Researcher: This site on dihydrofolate reductase from Saprospiraceae mixes greasy side chains with charged groups and loop backbone. How can a 70-residue minibinder cover the nonpolar surface without stranding polar groups away from water?

The target sequence is: MTISCIVAMNDGGCIGLNNALPWHLPADLMFFKKHTMGHHLLMGRKCFDSIGRALPGRTNIIVTRNPEFAISDCLIVGSIGEGILRARERGEQELFIIGGGQIYNQSKALWNKLYLTLVGNHGPCDTYFPELSLDRWTLDSREDREPDGKNPLPHSFRIYSKKTAHPG

The starting binder is: MSEEEKERRRRAFAEALERGDYAKVAELADRFGGALSPFSALFLVGLFKDDLTPEELAAFLVEKLERPKR

Predicted complex (target, then binder):
Amino acid sequence: MTISCIVAMNDGGCIGLNNALPWHLPADLMFFKKHTMGHHLLMGRKCFDSIGRALPGRTNIIVTRNPEFAISDCLIVGSIGEGILRARERGEQELFIIGGGQIYNQSKALWNKLYLTLVGNHGPCDTYFPELSLDRWTLDSREDREPDGKNPLPHSFRIYSKKTAHPG
Amino acid sequence: MSEEEKERRRRAFAEALERGDYAKVAELADRFGGALSPFSALFLVGLFKDDLTPEELAAFLVEKLERPKR
Repeated sequence: MTISCIVAMNDGGCIGLNNALPWHLPADLMFFKKHTMGHHLLMGRKCFDSIGRALPGRTNIIVTRNPEFAISDCLIVGSIGEGILRARERGEQELFIIGGGQIYNQSKALWNKLYLTLVGNHGPCDTYFPELSLDRWTLDSREDREPDGKNPLPHSFRIYSKKTAHPG
Repeated sequence: MSEEEKERRRRAFAEALERGDYAKVAELADRFGGALSPFSALFLVGLFKDDLTPEELAAFLVEKLERPKR
């Protein structure tokens, strides 16, 4: 099973402000939907709370230590490891880790693939993507986009695969 | 919030969503206040606009206004 991270961040590594994205970029939300549709999503409780309901067409796994937390349309697990096992047991081929910042930081050693949107923007921020050296990653595809009528910011969609052999 | 005020807010969001007027959606979220910021409103619109009708999405946005921040 492939474990994929999918994330949008700005030039400063910002992934959030006040439990929301600090930009409007519908092309990124279309990219997110395109790649995640039909798959298992793994997210923290705070990430789920910012959305407020299960994302349609995808199996939503919420990581929380609260034993009373329950959402009828979601799988509730006590750890990232448990969430991964649940997806594997259900026959998933590619699990998407969708955030937030704590979940990214705790899971980054497990990622096999990275779907990265770089947003050409700066501004106030309270949540950052963890430091990740791309030296052990291969860039598989890159699509750079200029601003347009619906997307006011320059952005780049990049897909990386983790290298399977240690160079050197 | 009264049921009458909920319906008024829902109708305002639905009308903006029918037109694809997302700047108005953000303005309404800011004006109505509560737990739904303008960026949060636009984020939820982007996540759900292809899966919910304008009326359903408007109702969902009104629900988010009423929830306390977490």

Modeller: Structures and binding changes here are computed, not measured, reflecting how a prediction model judges each variant's interface. Initially, binder helix 3 supplies the nonpolar contacts through F39, L42, F43, L44, L47 and F48. Binder loop residues D50 and D51 form salt bridges with target K33, while F60 and K64 in binder helix 4 meet the target stretch from D49 to R53.

Researcher: With that as the baseline, the first trial makes the binder mutations L42->Y, F43->M and D51->S. What happens?

Modeller: The variant is predicted to bind worse, so the baseline stays. Originally, L42 meets target H24, F43 meets target L21 and L29, and D51 pairs with target K33. Serine cannot keep that salt bridge, but the variant has no reliable pose, so the cause is uncertain.

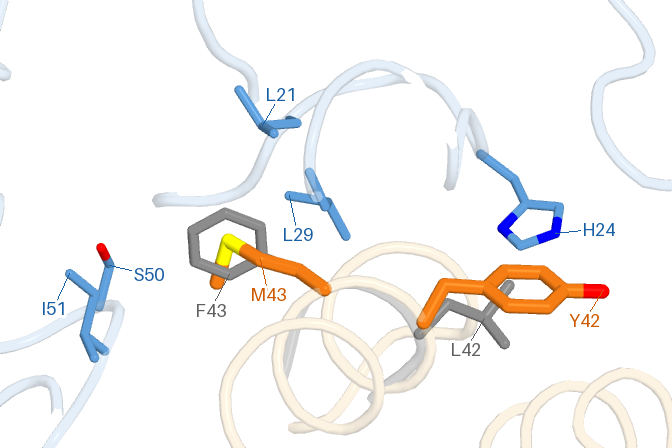
F43->M and L42->Y near target L21, H24 and L29, with old side chains gray, new ones orange and target residues blue. The close-ups each come from a single predicted structure, whose polar contacts are dashed; the text counts only contacts that most of the models share.

Researcher: What about L42->Y with F60->H and R70->Q?

Modeller: These are predicted to improve binding, and all three enter the baseline. H60 keeps phenylalanine's contacts with target G52 and R53 and adds a hydrogen bond to the backbone of target I51. A ring with polar nitrogens plausibly suits that backbone, though its contribution isn't isolated. Y42 stays against target H24, terminal Q70 gives up a salt bridge to target D49, and binder L52 gains contact with target R53.

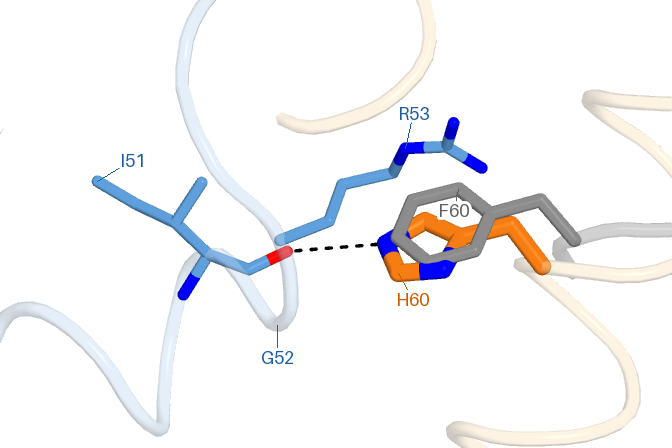
F60->H beside target I51, G52 and R53.

Researcher: How do Y22->E and F43->M fare?

Modeller: The design is predicted to bind better and becomes the baseline. In helix 2, Y22 has no lasting target contact, whereas E22 grazes target H24. F43 lies against target L21, L29 and I51, while M43 meets target L21 and S50. A flexible chain may fit more comfortably than a rigid ring, but the contacts don't reveal which mutation helps.

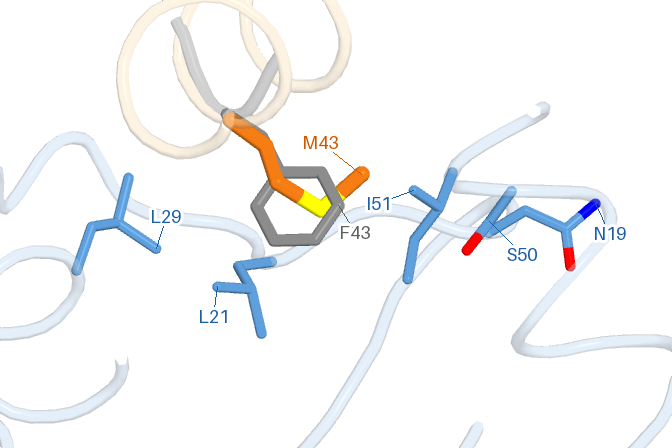
F43->M among target L21, L29, S50 and I51.

Researcher: And F39->I with Y42->N?

Modeller: That pair is predicted to impair binding and is dropped. F39 rests on target P22 and W23, but isoleucine only skims that loop. N42 still meets target H24, while binder M43 loses target S50. Aromatic faces pack well against proline, so losing the ring at 39 may contribute.

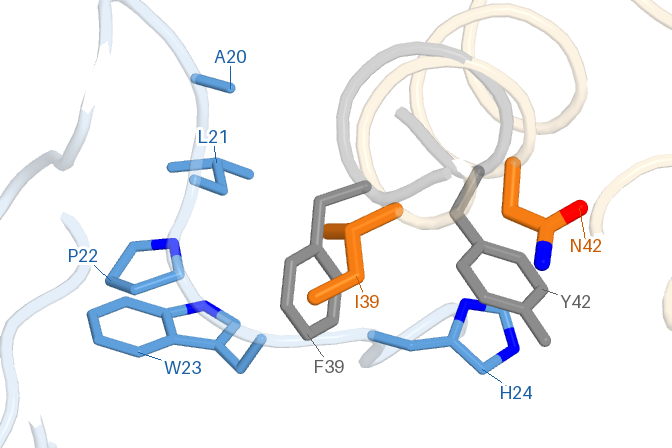
F39->I and Y42->N along target P22, W23 and H24.

Researcher: Suppose the trial is F39->M and F48->Y.

Modeller: It is predicted to bind far worse, and neither is kept. M39 contacts target W23 and H24 but no longer P22. Y48 gains a hydrogen bond to the backbone of target R53 and retains target L55 and P56, yet loses target I51. The new bond apparently cannot offset the altered nonpolar packing, though either mutation could be responsible.

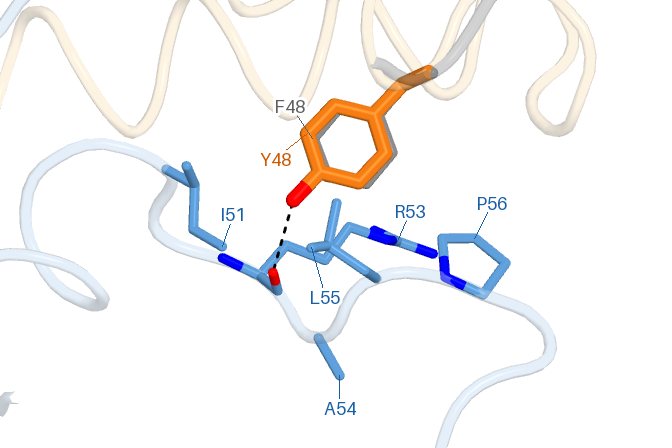
F48->Y beside target I51, R53, L55 and P56.

Researcher: What do Y42->E and D50->E do?

Modeller: They are predicted to impair binding, leaving the baseline unchanged. E42 adds a hydrogen bond to its contact with target H24, and E50 turns a glancing touch on target K33 into a salt bridge. Binder M43 loses target S50. Stripping water from carboxylates is costly, which may outweigh the added polar bonds.

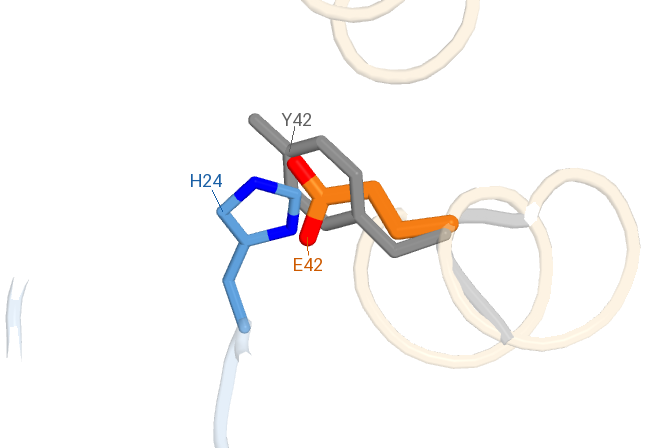
Y42->E next to target H24.

Researcher: How about E22->I and H60->N?

Modeller: This variant is predicted to bind far worse and is discarded. In the baseline, E22 brushes target H24, and H60 bonds to target I51 while covering G52 and R53. The variant cannot be placed confidently, so there are no new contacts to explain the loss.

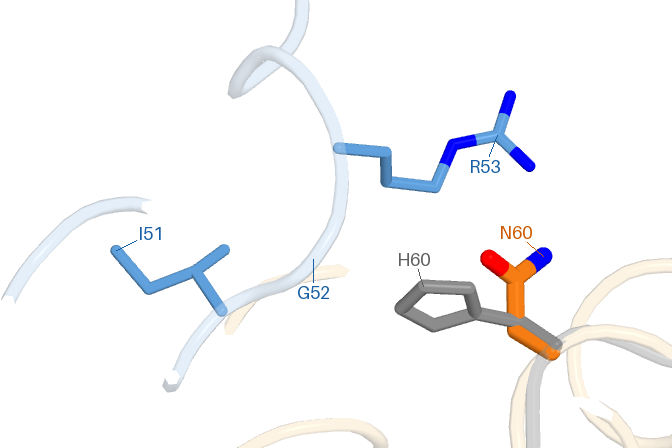
H60->N near target I51, G52 and R53, with the variant laid onto the baseline pose.

Researcher: What follows from L47->P and L52->R?

Modeller: They are predicted to impair binding severely, so the baseline stands. L47 normally nestles against target F32, I51 and L55, and loop residue L52 against target R53. No dependable pose emerges. Proline may distort helix 3, and arginine may repel target R53, but both explanations are inferences.

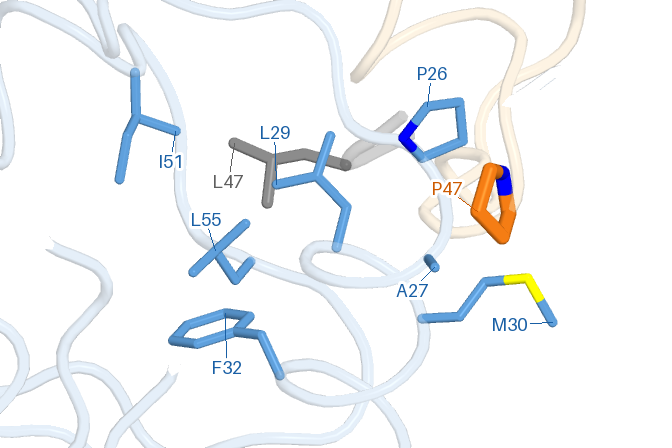
L47->P near target F32, I51 and L55, with the variant superimposed on the baseline pose.

Researcher: And D51->P together with H60->F?

Modeller: The result is predicted to bind worse, and neither carries forward. P51 keeps target P56 but forfeits the salt bridge to target K33. F60 keeps target R53 but loses target G52 and the bond to target I51. Binder L52 and K64 also lose contacts. These losses seem to outweigh gains at binder M43, G46 and L47.

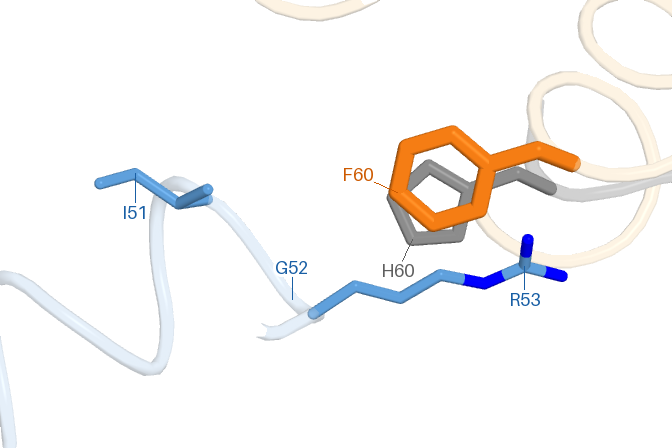
H60->F beside target I51, G52 and R53.

Researcher: What happens with L52->I and K64->M?

Modeller: The pair is predicted to improve binding and joins the baseline. K64 hydrogen-bonds to the backbone of target D49 and S50; M64 instead lies against target I51 and G52. Binder I52 touches target R53 more lightly than leucine does. Meanwhile, the backbones of binder G46 and K49 gain hydrogen bonds to target K33, and binder L47 reaches target L29. Together, the mutations may let the binder settle more snugly.

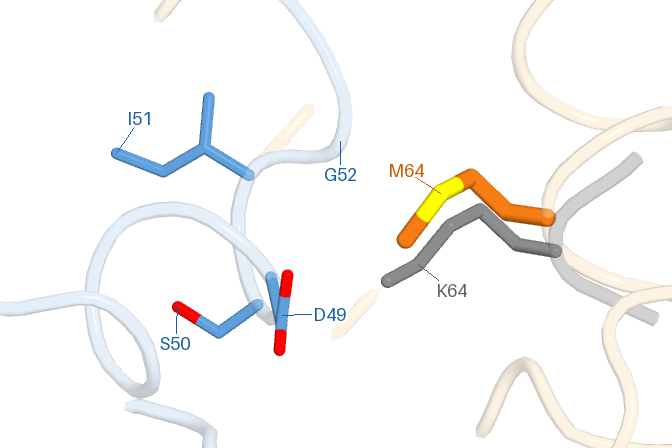
K64->M alongside target D49, S50, I51 and G52.

Researcher: Take E22->Y, H60->F and M64->K.

Modeller: Restoring those starting residues is predicted to impair binding greatly, so the baseline holds. Y22 loses light contacts with target H24 and P26, F60 cannot bond to target I51, and K64 trades packing for backbone hydrogen bonds. The binder's backbone bonds to target K33 also vanish. A new salt bridge from binder E63 to target R53 evidently doesn't compensate.

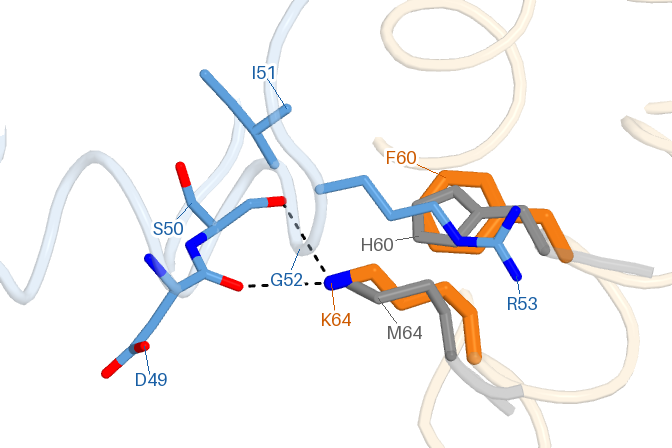
M64->K and H60->F along target D49 through R53.

Researcher: What about E22->Y with I52->L?

Modeller: That design is predicted to bind worse and is set aside. L52 sits more firmly on target R53, but Y22 makes no stable contact, and binder G46 and K49 again lose their bonds to target K33. These lightly contacting positions may matter through how they position the rest of the binder.

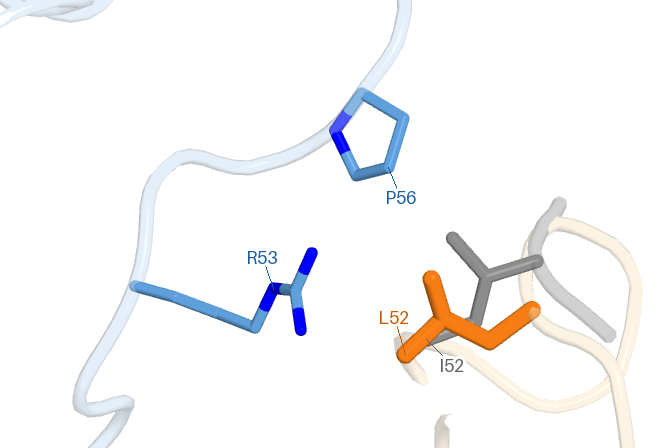
I52->L near target R53 and P56.

Researcher: How does a trial of Y42->L and H60->N turn out?

Modeller: It is predicted to bind far worse, and both are dropped. L42 still meets target H24, and N60 retains the bond to target I51. However, binder residues 60 and 64 both lose target G52, and contact with target S50 passes from M43 to M64. The hydrogen bond alone seems insufficient; either lost ring could matter.

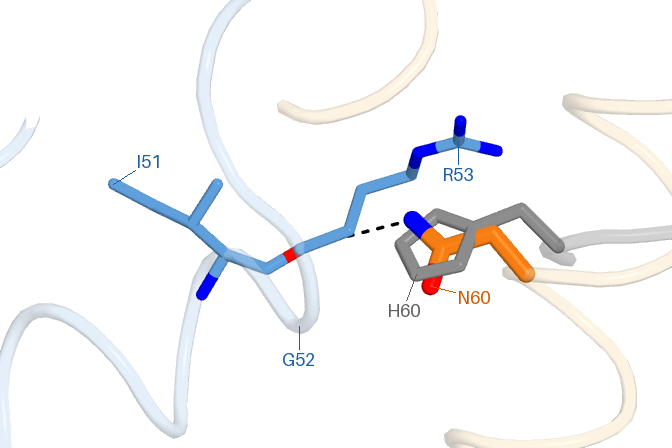
H60->N beside target I51, G52 and R53.

Researcher: And F39->Y with M64->N?

Modeller: They are predicted to impair binding sharply and aren't retained. Y39 preserves the contacts with target P22 and W23, whereas short, polar N64 loses methionine's hold on target I51 and G52. That points toward position 64, without excluding a cost from tyrosine's hydroxyl.

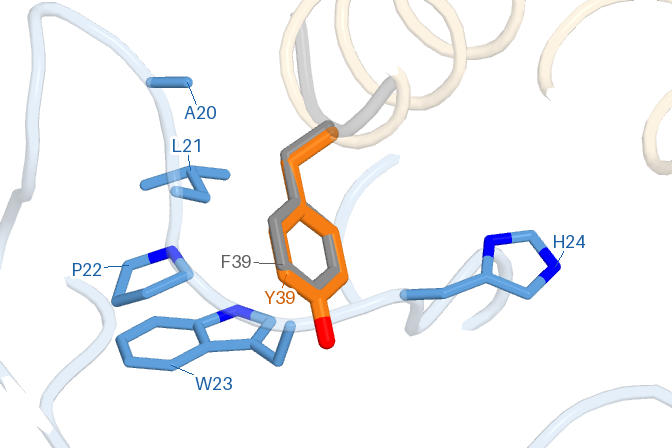
F39->Y beside target P22 and W23.

Researcher: What comes of F48->D and I52->V?

Modeller: The variant is predicted to bind far worse, so the baseline remains. F48 spans target I51, R53, L55 and P56, while binder I52 grazes target R53 and P56. A carboxylate probably suits this largely nonpolar patch poorly, but there is no trustworthy pose to confirm that.

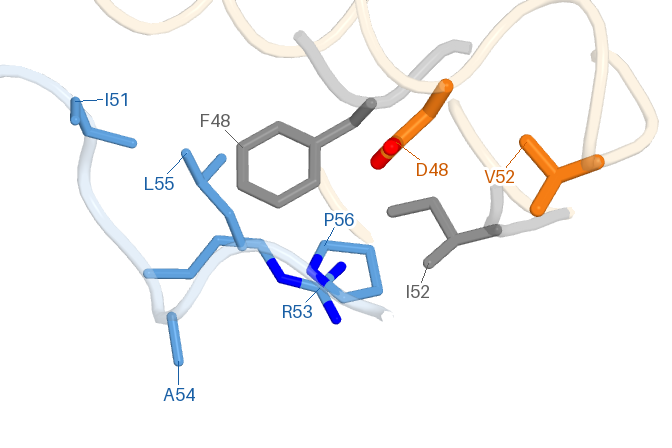
F48->D and I52->V near target I51, R53, L55 and P56.

Researcher: How about F48->L and Q70->M?

Modeller: Predicted binding is about the same, and the baseline is kept. L48 holds target R53 and P56 but loses target I51 and L55. Binder I52 closes onto target R53, perhaps compensating, while G46 loses its bond to target K33. Neither residue at 70 makes lasting contact. A smaller hydrophobe at 48 appears tolerable.

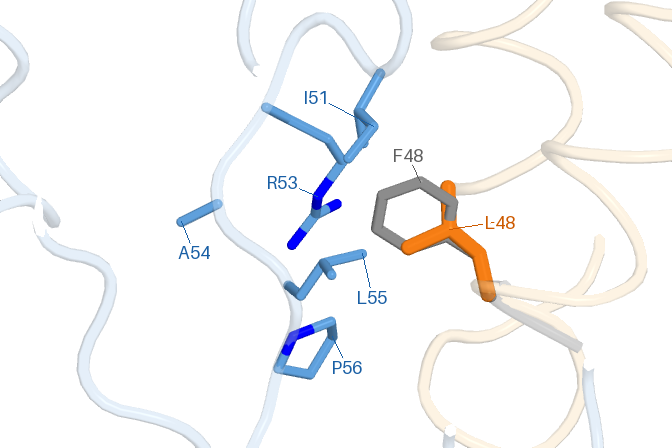
F48->L beside target I51, R53, L55 and P56.

Researcher: What do E22->G, M43->W and I52->V do?

Modeller: Together they are predicted to impair binding greatly, and none is adopted. W43 adds target L29 and I51 to methionine's contacts, but G22 loses its light target contacts, V52 only brushes target P56, and G46 loses its bond to target K33. Tryptophan may crowd the interface, or glycine may loosen helix 2; the contacts cannot decide.

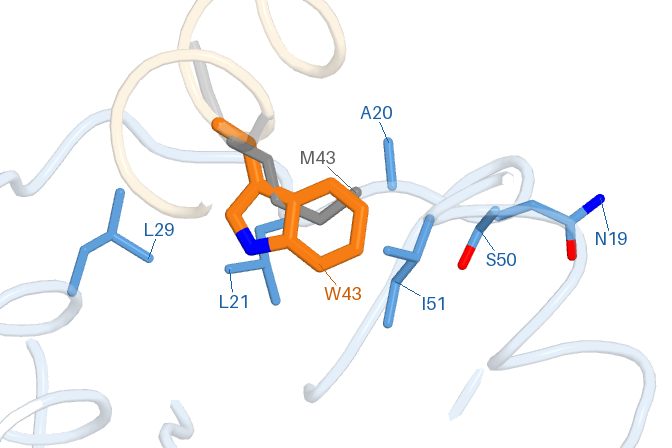
M43->W among target L21, L29, S50 and I51.

Researcher: Which design is best overall?

Modeller: The one carrying Y22->E, L42->Y, F43->M, L52->I, F60->H, K64->M and R70->Q. It is predicted to bind far better than the start, with a confidently modelled interface.

Its sequence is: MSEEEKERRRRAFAEALERGDEAKVAELADRFGGALSPFSAYMLVGLFKDDITPEELAAHLVEMLERPKQ

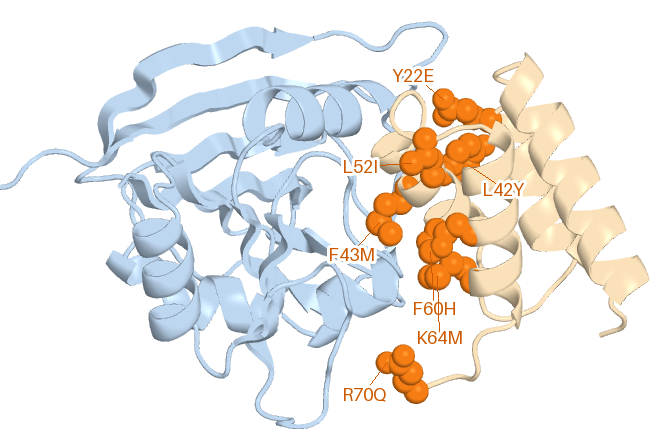
The final complex, with the target pale blue, the binder pale orange and side chains that differ from the start as orange spheres.

Researcher: What does this target want from a binder?

Modeller: The predictions favor a largely nonpolar face on helix 3: F39 on target P22 and W23, Y42 on target H24, flexible M43 on target L21 and S50, L44 on target I51, and L47 among target L29, F32, I51 and L55. Binder position 48 suits phenylalanine or leucine against target R53 and P56.

Around that face, they favor binder D51 pairing with target K33 and R58, and the G46 and K49 backbones bonding to target K33, perhaps helped by binder E22 and I52. In helix 4, they favor histidine at 60, which both packs and bonds to backbone, and methionine at 64 over target I51 and G52.

Because the mutations come in groups, individual preferences remain inferences. Still, the predictions argue against proline at binder 47, aspartate or tyrosine at 48, tryptophan at 43, asparagine at 60 or 64, and trading nonpolar packing for extra polar bonds.